# Mutations at the interface of a nanobody designed against FAM136A

The starting design was a 114-residue nanobody modelled against a helical surface of FAM136A from Panpulmonata. All structures and outcomes described here are model predictions, not experimental results.

Target: MVNTLDMECLRKMQFDMYHCNAKCCENSNASLEDVQKCIDECSKDVIRAQTYLQNEIEIFQNRLQRCAMTCQDRLRDALPTKPTEREVELGRTTLERCVIDCAFSHVDLVPGLTKKMLETLKNKHYA

Starting nanobody: QVQLQESGGGLVQAGGSLRLSCAASGSLSDANPTGWYRQAPGKQREFVAISLFGVPIYAGSVKGRFTISRDNAKNTVYLQMNSLEPEDTAVYYCNVIIGRRRYWGQGTQVTVSA

Residues are numbered sequentially along each chain, not by an antibody scheme.

The binder's CDR2 loop covered a largely hydrophobic patch. Its Phe53 lay against target Phe60, Leu64, Val107 and Val110, with a backbone hydrogen bond to Gln61, and binder Leu52, Val55 and Ile57 made contacts nearby. Pro33 in CDR1 touched target Ala103, while Ile97 in CDR3 met target Ile100 and Phe104. Salt bridges joined binder Lys43, Glu46, Arg100 and Arg102 to target Glu85, Arg92, Asp108 and Glu96, respectively.

Each variant was made from, and compared with, the best design so far.

## Ile57Ala and Arg102Leu

With alanine in place of Ile57 and leucine in place of Arg102, predicted affinity was far lower, and no reliable pose emerged. Alanine shortened the CDR2 side chain covering target Ala68 and Val99, and leucine could not form the salt bridge to target Glu96. Either loss may have mattered.

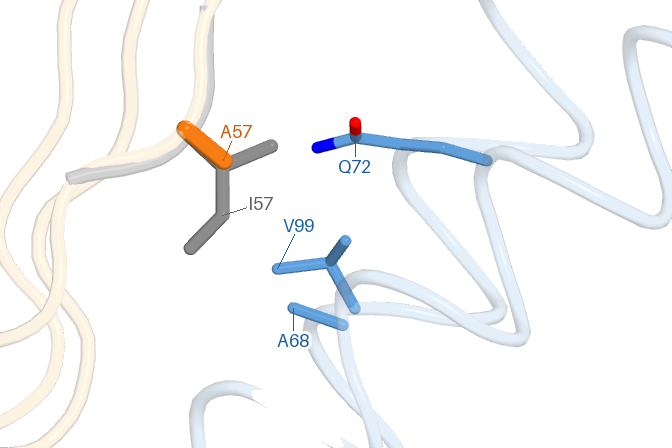
Ile57Ala laid onto the earlier pose near target Ala68, Gln72 and Val99, with the old side chain gray, the new orange and target residues blue. Only one of the repeated predictions is pictured each time, with dashes for its possible hydrogen bonds; some don't hold up in repeat predictions, and the text doesn't count them.

## Pro33Leu and Arg100Met

Leucine in place of Pro33, together with methionine in place of Arg100, was predicted to weaken binding greatly. The binder could not be placed confidently. Methionine might still cover target Phe104 but lacks the charge to pair with Asp108, while leucine added bulk beside target Ala103.

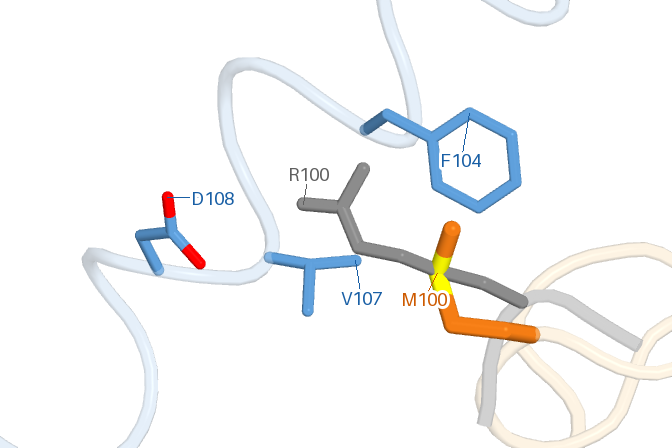
Arg100Met with target Phe104, Val107 and Asp108.

## Ile50Pro and Phe53Leu

For proline in place of Ile50 and leucine in place of Phe53, predicted affinity was much lower and the pose uncertain. Binder Ile50 had only grazed target Glu96, Val99 and Ile100, but proline may have distorted the CDR2 backbone. Leucine also offered less surface than the ring it replaced.

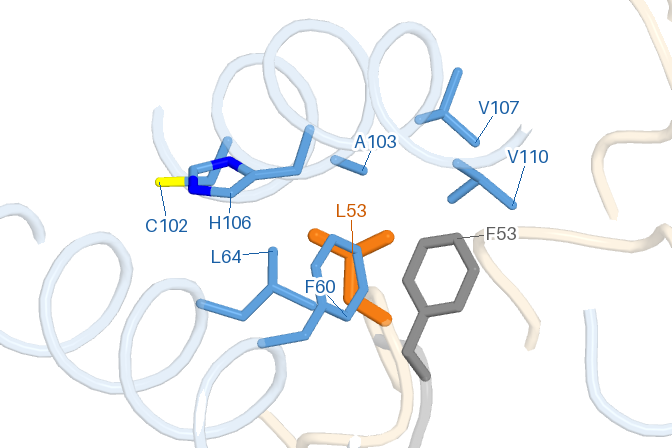
Phe53Leu laid onto the earlier pose near target Phe60, Leu64, Val107 and Val110.

## Ile50Trp and Val55Asn

Tryptophan in place of Ile50 with asparagine in place of Val55 was predicted to weaken binding sharply, leaving no dependable pose. Tryptophan may have been too bulky, or polar asparagine a poor substitute for valine's packing against target Gln61 and Gln65.

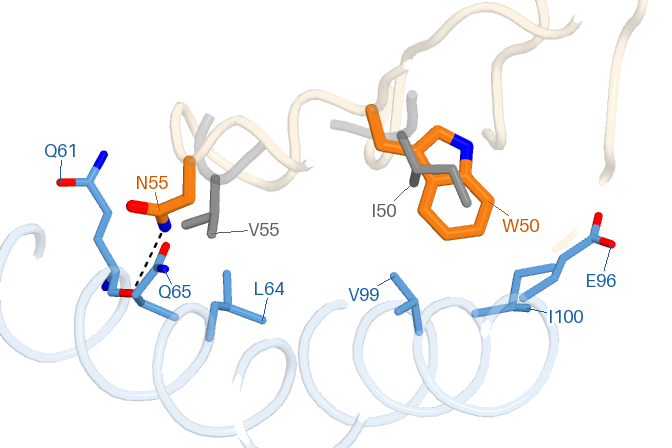
Ile50Trp and Val55Asn with target Gln61, Gln65, Val99 and Ile100.

## Pro33Ile and Gly54Glu

With isoleucine in place of Pro33 and glutamate in place of Gly54, predicted affinity was higher. Isoleucine kept the contact with target Ala103 and reached Phe104, and binder Ile50 settled against target Ile100. Glutamate, like glycine, only brushed target Gln61. Added hydrophobic packing was a plausible cause, although neither mutation was tested alone. Both were carried forward.

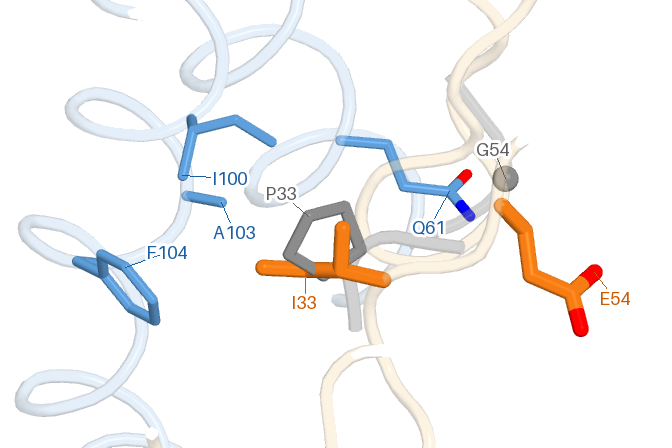
Pro33Ile and Gly54Glu with target Gln61, Ile100, Ala103 and Phe104.

## Phe53Leu and Glu54Gly

Leucine in place of Phe53 and glycine in place of Glu54 left predicted affinity about the same. Leucine retained target Phe60, Leu64 and Val107 but lost Val110 and the hydrogen bond to Gln61. Binder Ile50 left target Ile100, while binder Asn32 gained a possibly compensating contact with target Val107. Neither mutation was kept.

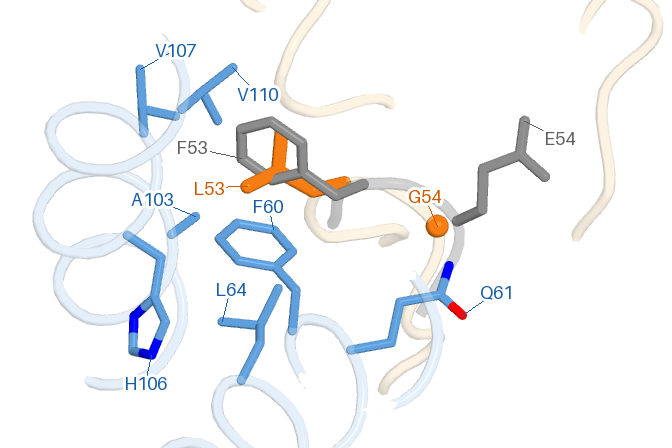
Phe53Leu and Glu54Gly with target Phe60, Gln61, Leu64 and Val107.

## Phe53Leu and Ile57Val

Leucine in place of Phe53, now with valine in place of Ile57, had little effect on predicted affinity. Leucine lost the same contacts as before, valine held target Val99 but not Ala68, and binder Ile50 again left target Ile100. New packing by binder Asn32, Ile33 and Phe47, on target Val107, Ile100 and Arg92 respectively, may have offset these losses. The best design so far stood.

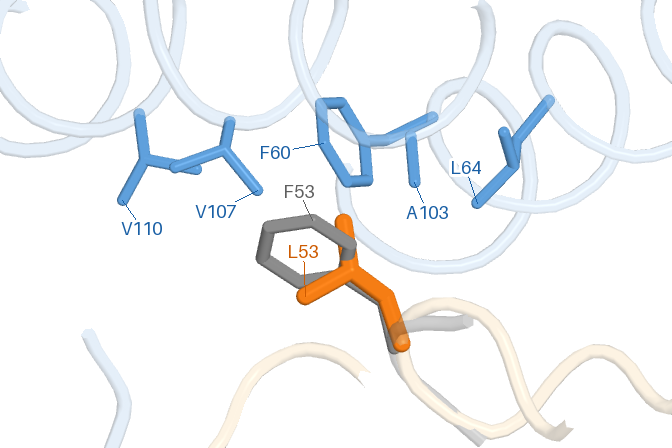
Phe53Leu with target Phe60, Leu64, Val107 and Val110.

## Ile50Thr

Threonine in place of Ile50 was predicted to weaken binding. The contact with target Ile100 disappeared, leaving only a faint touch on Val99. A shorter, polar side chain apparently suited these hydrophobic neighbours less well.

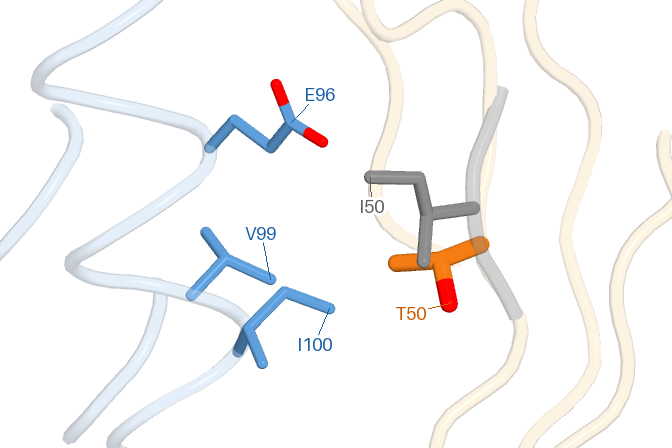
Ile50Thr with target Glu96, Val99 and Ile100.

## Asn32Asp and Phe53Leu

With aspartate in place of Asn32 and leucine in place of Phe53, predicted affinity was lower. Binder Asn32 had made no stable contact, whereas aspartate lay against target Val107, a poor partner for a charge. Leucine kept only target Phe60 and the hydrogen bond to Gln61. Its tolerance in the two preceding leucine variants pointed toward aspartate, without isolating it.

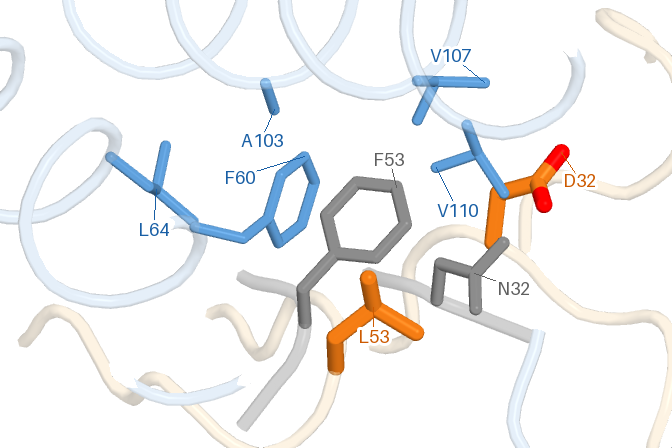
Asn32Asp and Phe53Leu with target Phe60, Leu64 and Val107.

## Leu52Trp and Phe53Val

Tryptophan in place of Leu52 and valine in place of Phe53 gave far lower predicted affinity and no credible pose. Tryptophan may have crowded target Val99 and Ala103, where leucine had rested, and valine was probably too short to span the patch beneath the ring.

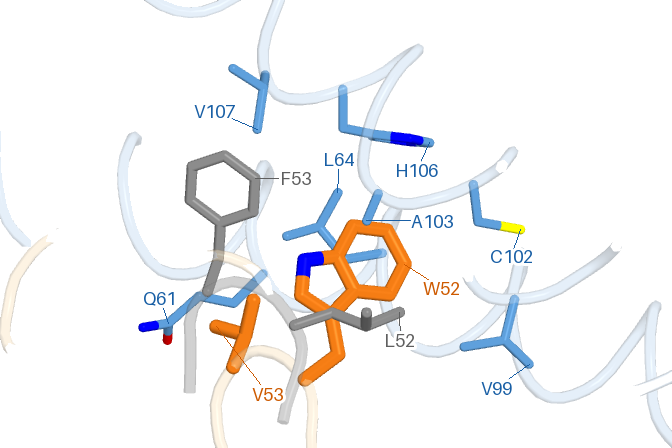
Leu52Trp and Phe53Val with target Leu64, Val99, Ala103 and Val107.

## Leu52Glu and Phe53Tyr

Glutamate in place of Leu52, combined with tyrosine in place of Phe53, was predicted to weaken binding severely. No pose was well supported. Both mutations brought polar groups to a nonpolar surface, and burying a charge against target Val99 and Ala103 would likely be costly.

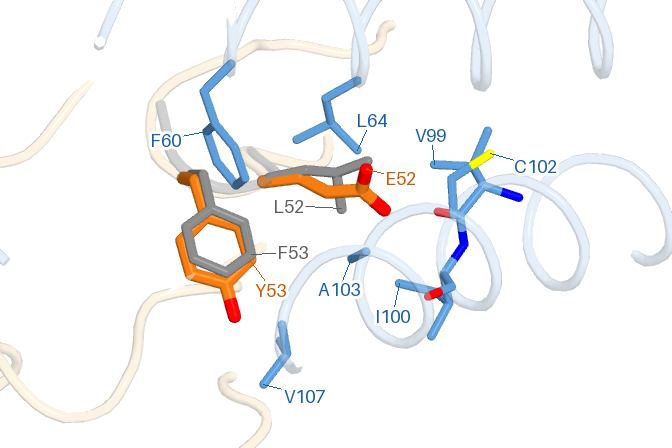
Leu52Glu and Phe53Tyr laid onto the earlier pose near target Phe60, Leu64, Val99 and Ala103.

## Phe53Tyr and Ile57Leu

For tyrosine in place of Phe53 and leucine in place of Ile57, predicted affinity was far lower, with the binder's placement unresolved. Tyrosine added a hydroxyl to the ring, and leucine's different branching may have fitted target Ala68 and Val99 poorly.

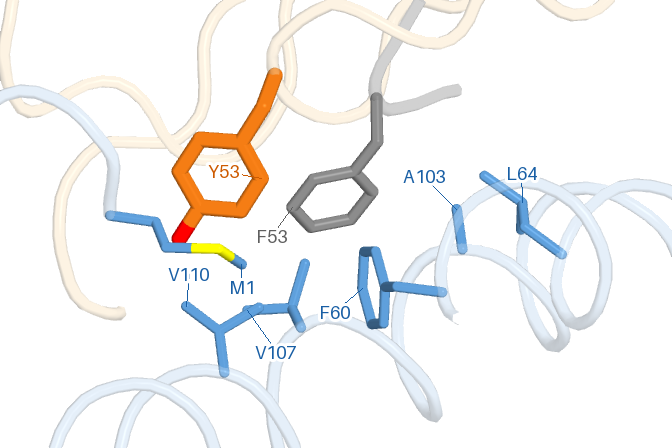
Phe53Tyr with target Phe60, Leu64, Val107 and Val110.

## Phe53Tyr

Tyrosine in place of Phe53, alone, was predicted to weaken binding. Of the ring's target partners only Leu64 remained, and the hydrogen bond to Gln61 was lost, although binder Asn32 reached target Val107. The hydroxyl presumably fitted the hydrophobic patch poorly. The larger declines in the paired tyrosine variants suggested that Glu52 and Leu57 added costs of their own.

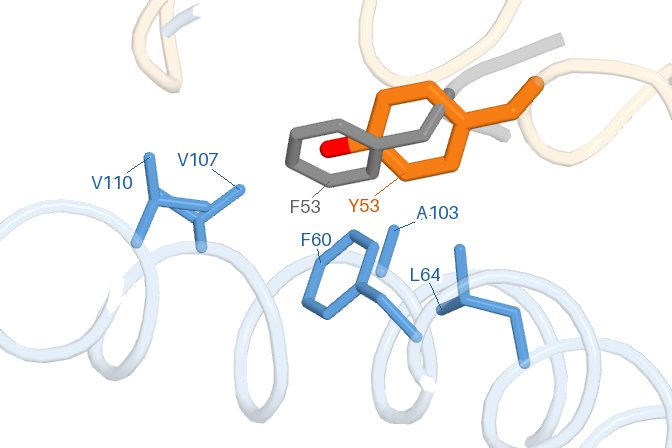
Phe53Tyr with target Phe60, Leu64, Ala103 and Val107.

## Ile97Val

Valine in place of Ile97 made predicted affinity much lower. The shortened CDR3 side chain kept target Phe104 but lost Ile100, which binder Ile33 picked up. This small rearrangement did not readily explain so large a decline.

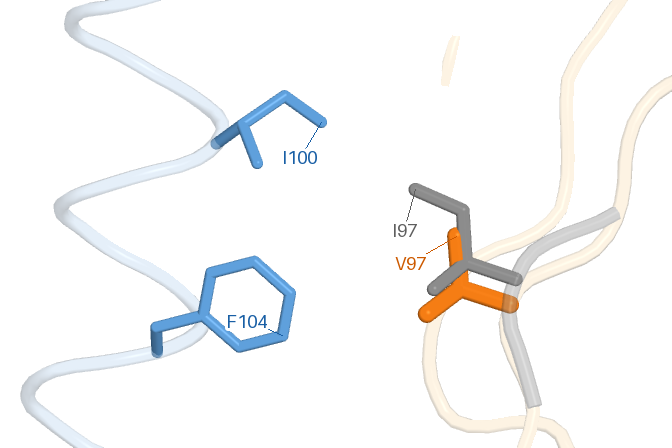
Ile97Val with target Ile100 and Phe104.

## Leu52Arg

Arginine in place of Leu52 was predicted to weaken binding greatly, and the pose became unreliable. A long, charged side chain probably could not be accommodated against target Val99 and Ala103.

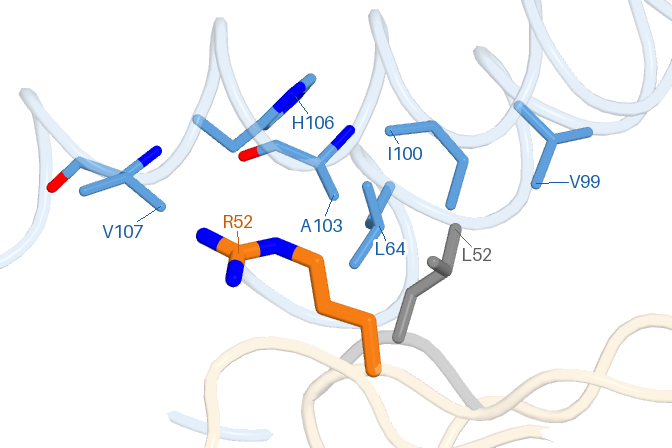
Leu52Arg laid onto the earlier pose near target Leu64, Val99 and Ala103.

## Arg102Asp

With aspartate in place of Arg102, predicted affinity was far lower and no convincing pose remained. The mutation replaced the salt bridge to target Glu96 with a likely repulsion. Together with the earlier paired leucine mutation, this suggested a need for positive charge here.

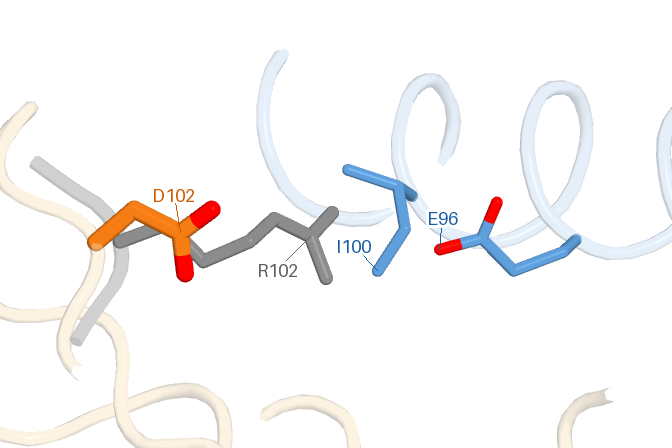
Arg102Asp laid onto the earlier pose near target Glu96 and Ile100.

## Leu52Ile

Isoleucine in place of Leu52 left predicted affinity essentially unchanged. It retained target Val99 and Ala103 and added Leu64, but the extra contact brought no evident benefit, and the mutation was not kept.

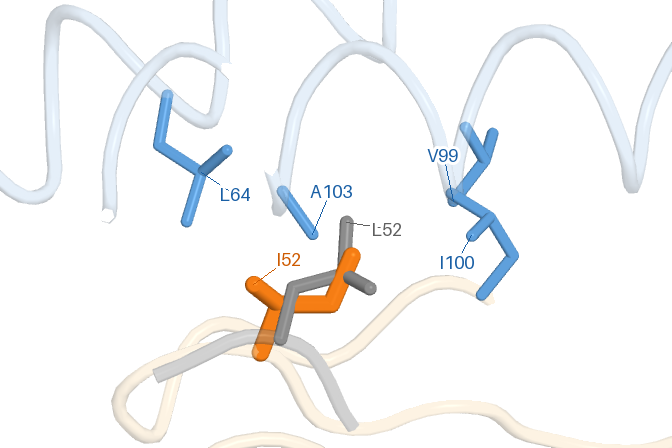
Leu52Ile with target Leu64, Val99 and Ala103.

## Leu52Ala

Alanine in place of Leu52 was predicted to strengthen binding. It gave up leucine's packing on target Val99 and Ala103, only skimming Leu64 and Ala103. However, binder Ile50 gained target Val99, and binder Phe53 gained target His106. Removing bulk may have let these neighbours sit closer. The mutation was carried forward.

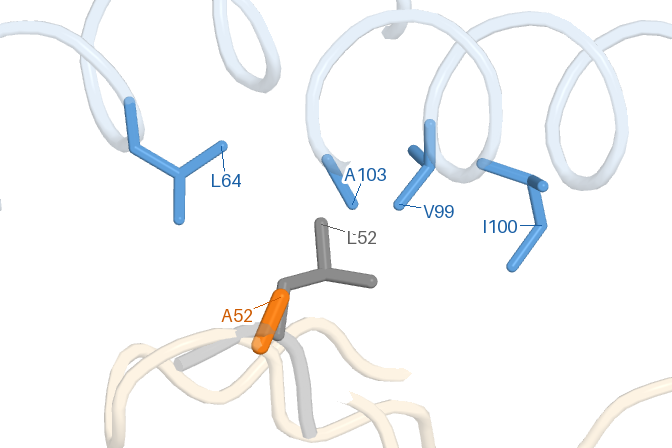
Leu52Ala with target Leu64, Val99, Ile100 and Ala103.

## The final design

The best design overall carried isoleucine in place of Pro33, alanine in place of Leu52 and glutamate in place of Gly54. Its predicted affinity was far higher than that of the starting design, with moderate confidence in the modelled interface.

Final nanobody: QVQLQESGGGLVQAGGSLRLSCAASGSLSDANITGWYRQAPGKQREFVAISAFEVPIYAGSVKGRFTISRDNAKNTVYLQMNSLEPEDTAVYYCNVIIGRRRYWGQGTQVTVSA

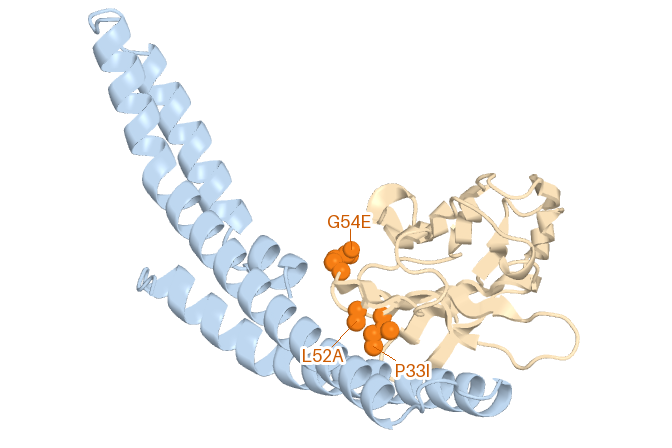
The final complex, with the target pale blue, the binder pale orange and side chains that differ from the start as orange spheres.

## What the target wants from a binder

The predictions favored close hydrophobic packing. Binder Phe53 covered target Phe60, Leu64, His106, Val107 and Val110; leucine was tolerated there in some combinations, but tyrosine was disfavored. Isoleucines at binder positions 33, 50, 57 and 97 covered target Ala68, Val99, Ile100, Ala103 and Phe104. Binder position 52 did best with a small nonpolar side chain.

Around this core, the predictions favored keeping binder Arg102 opposite target Glu96. The salt bridges from binder Arg100, Lys43 and Glu46 also persisted, as did the hydrogen bond from binder Tyr37 to target Glu96, though none was tested alone.

The predictions argued against charge or added bulk at binder position 52, a shorter polar residue at 50, shortening Ile97, and placing a negative charge opposite target Glu96.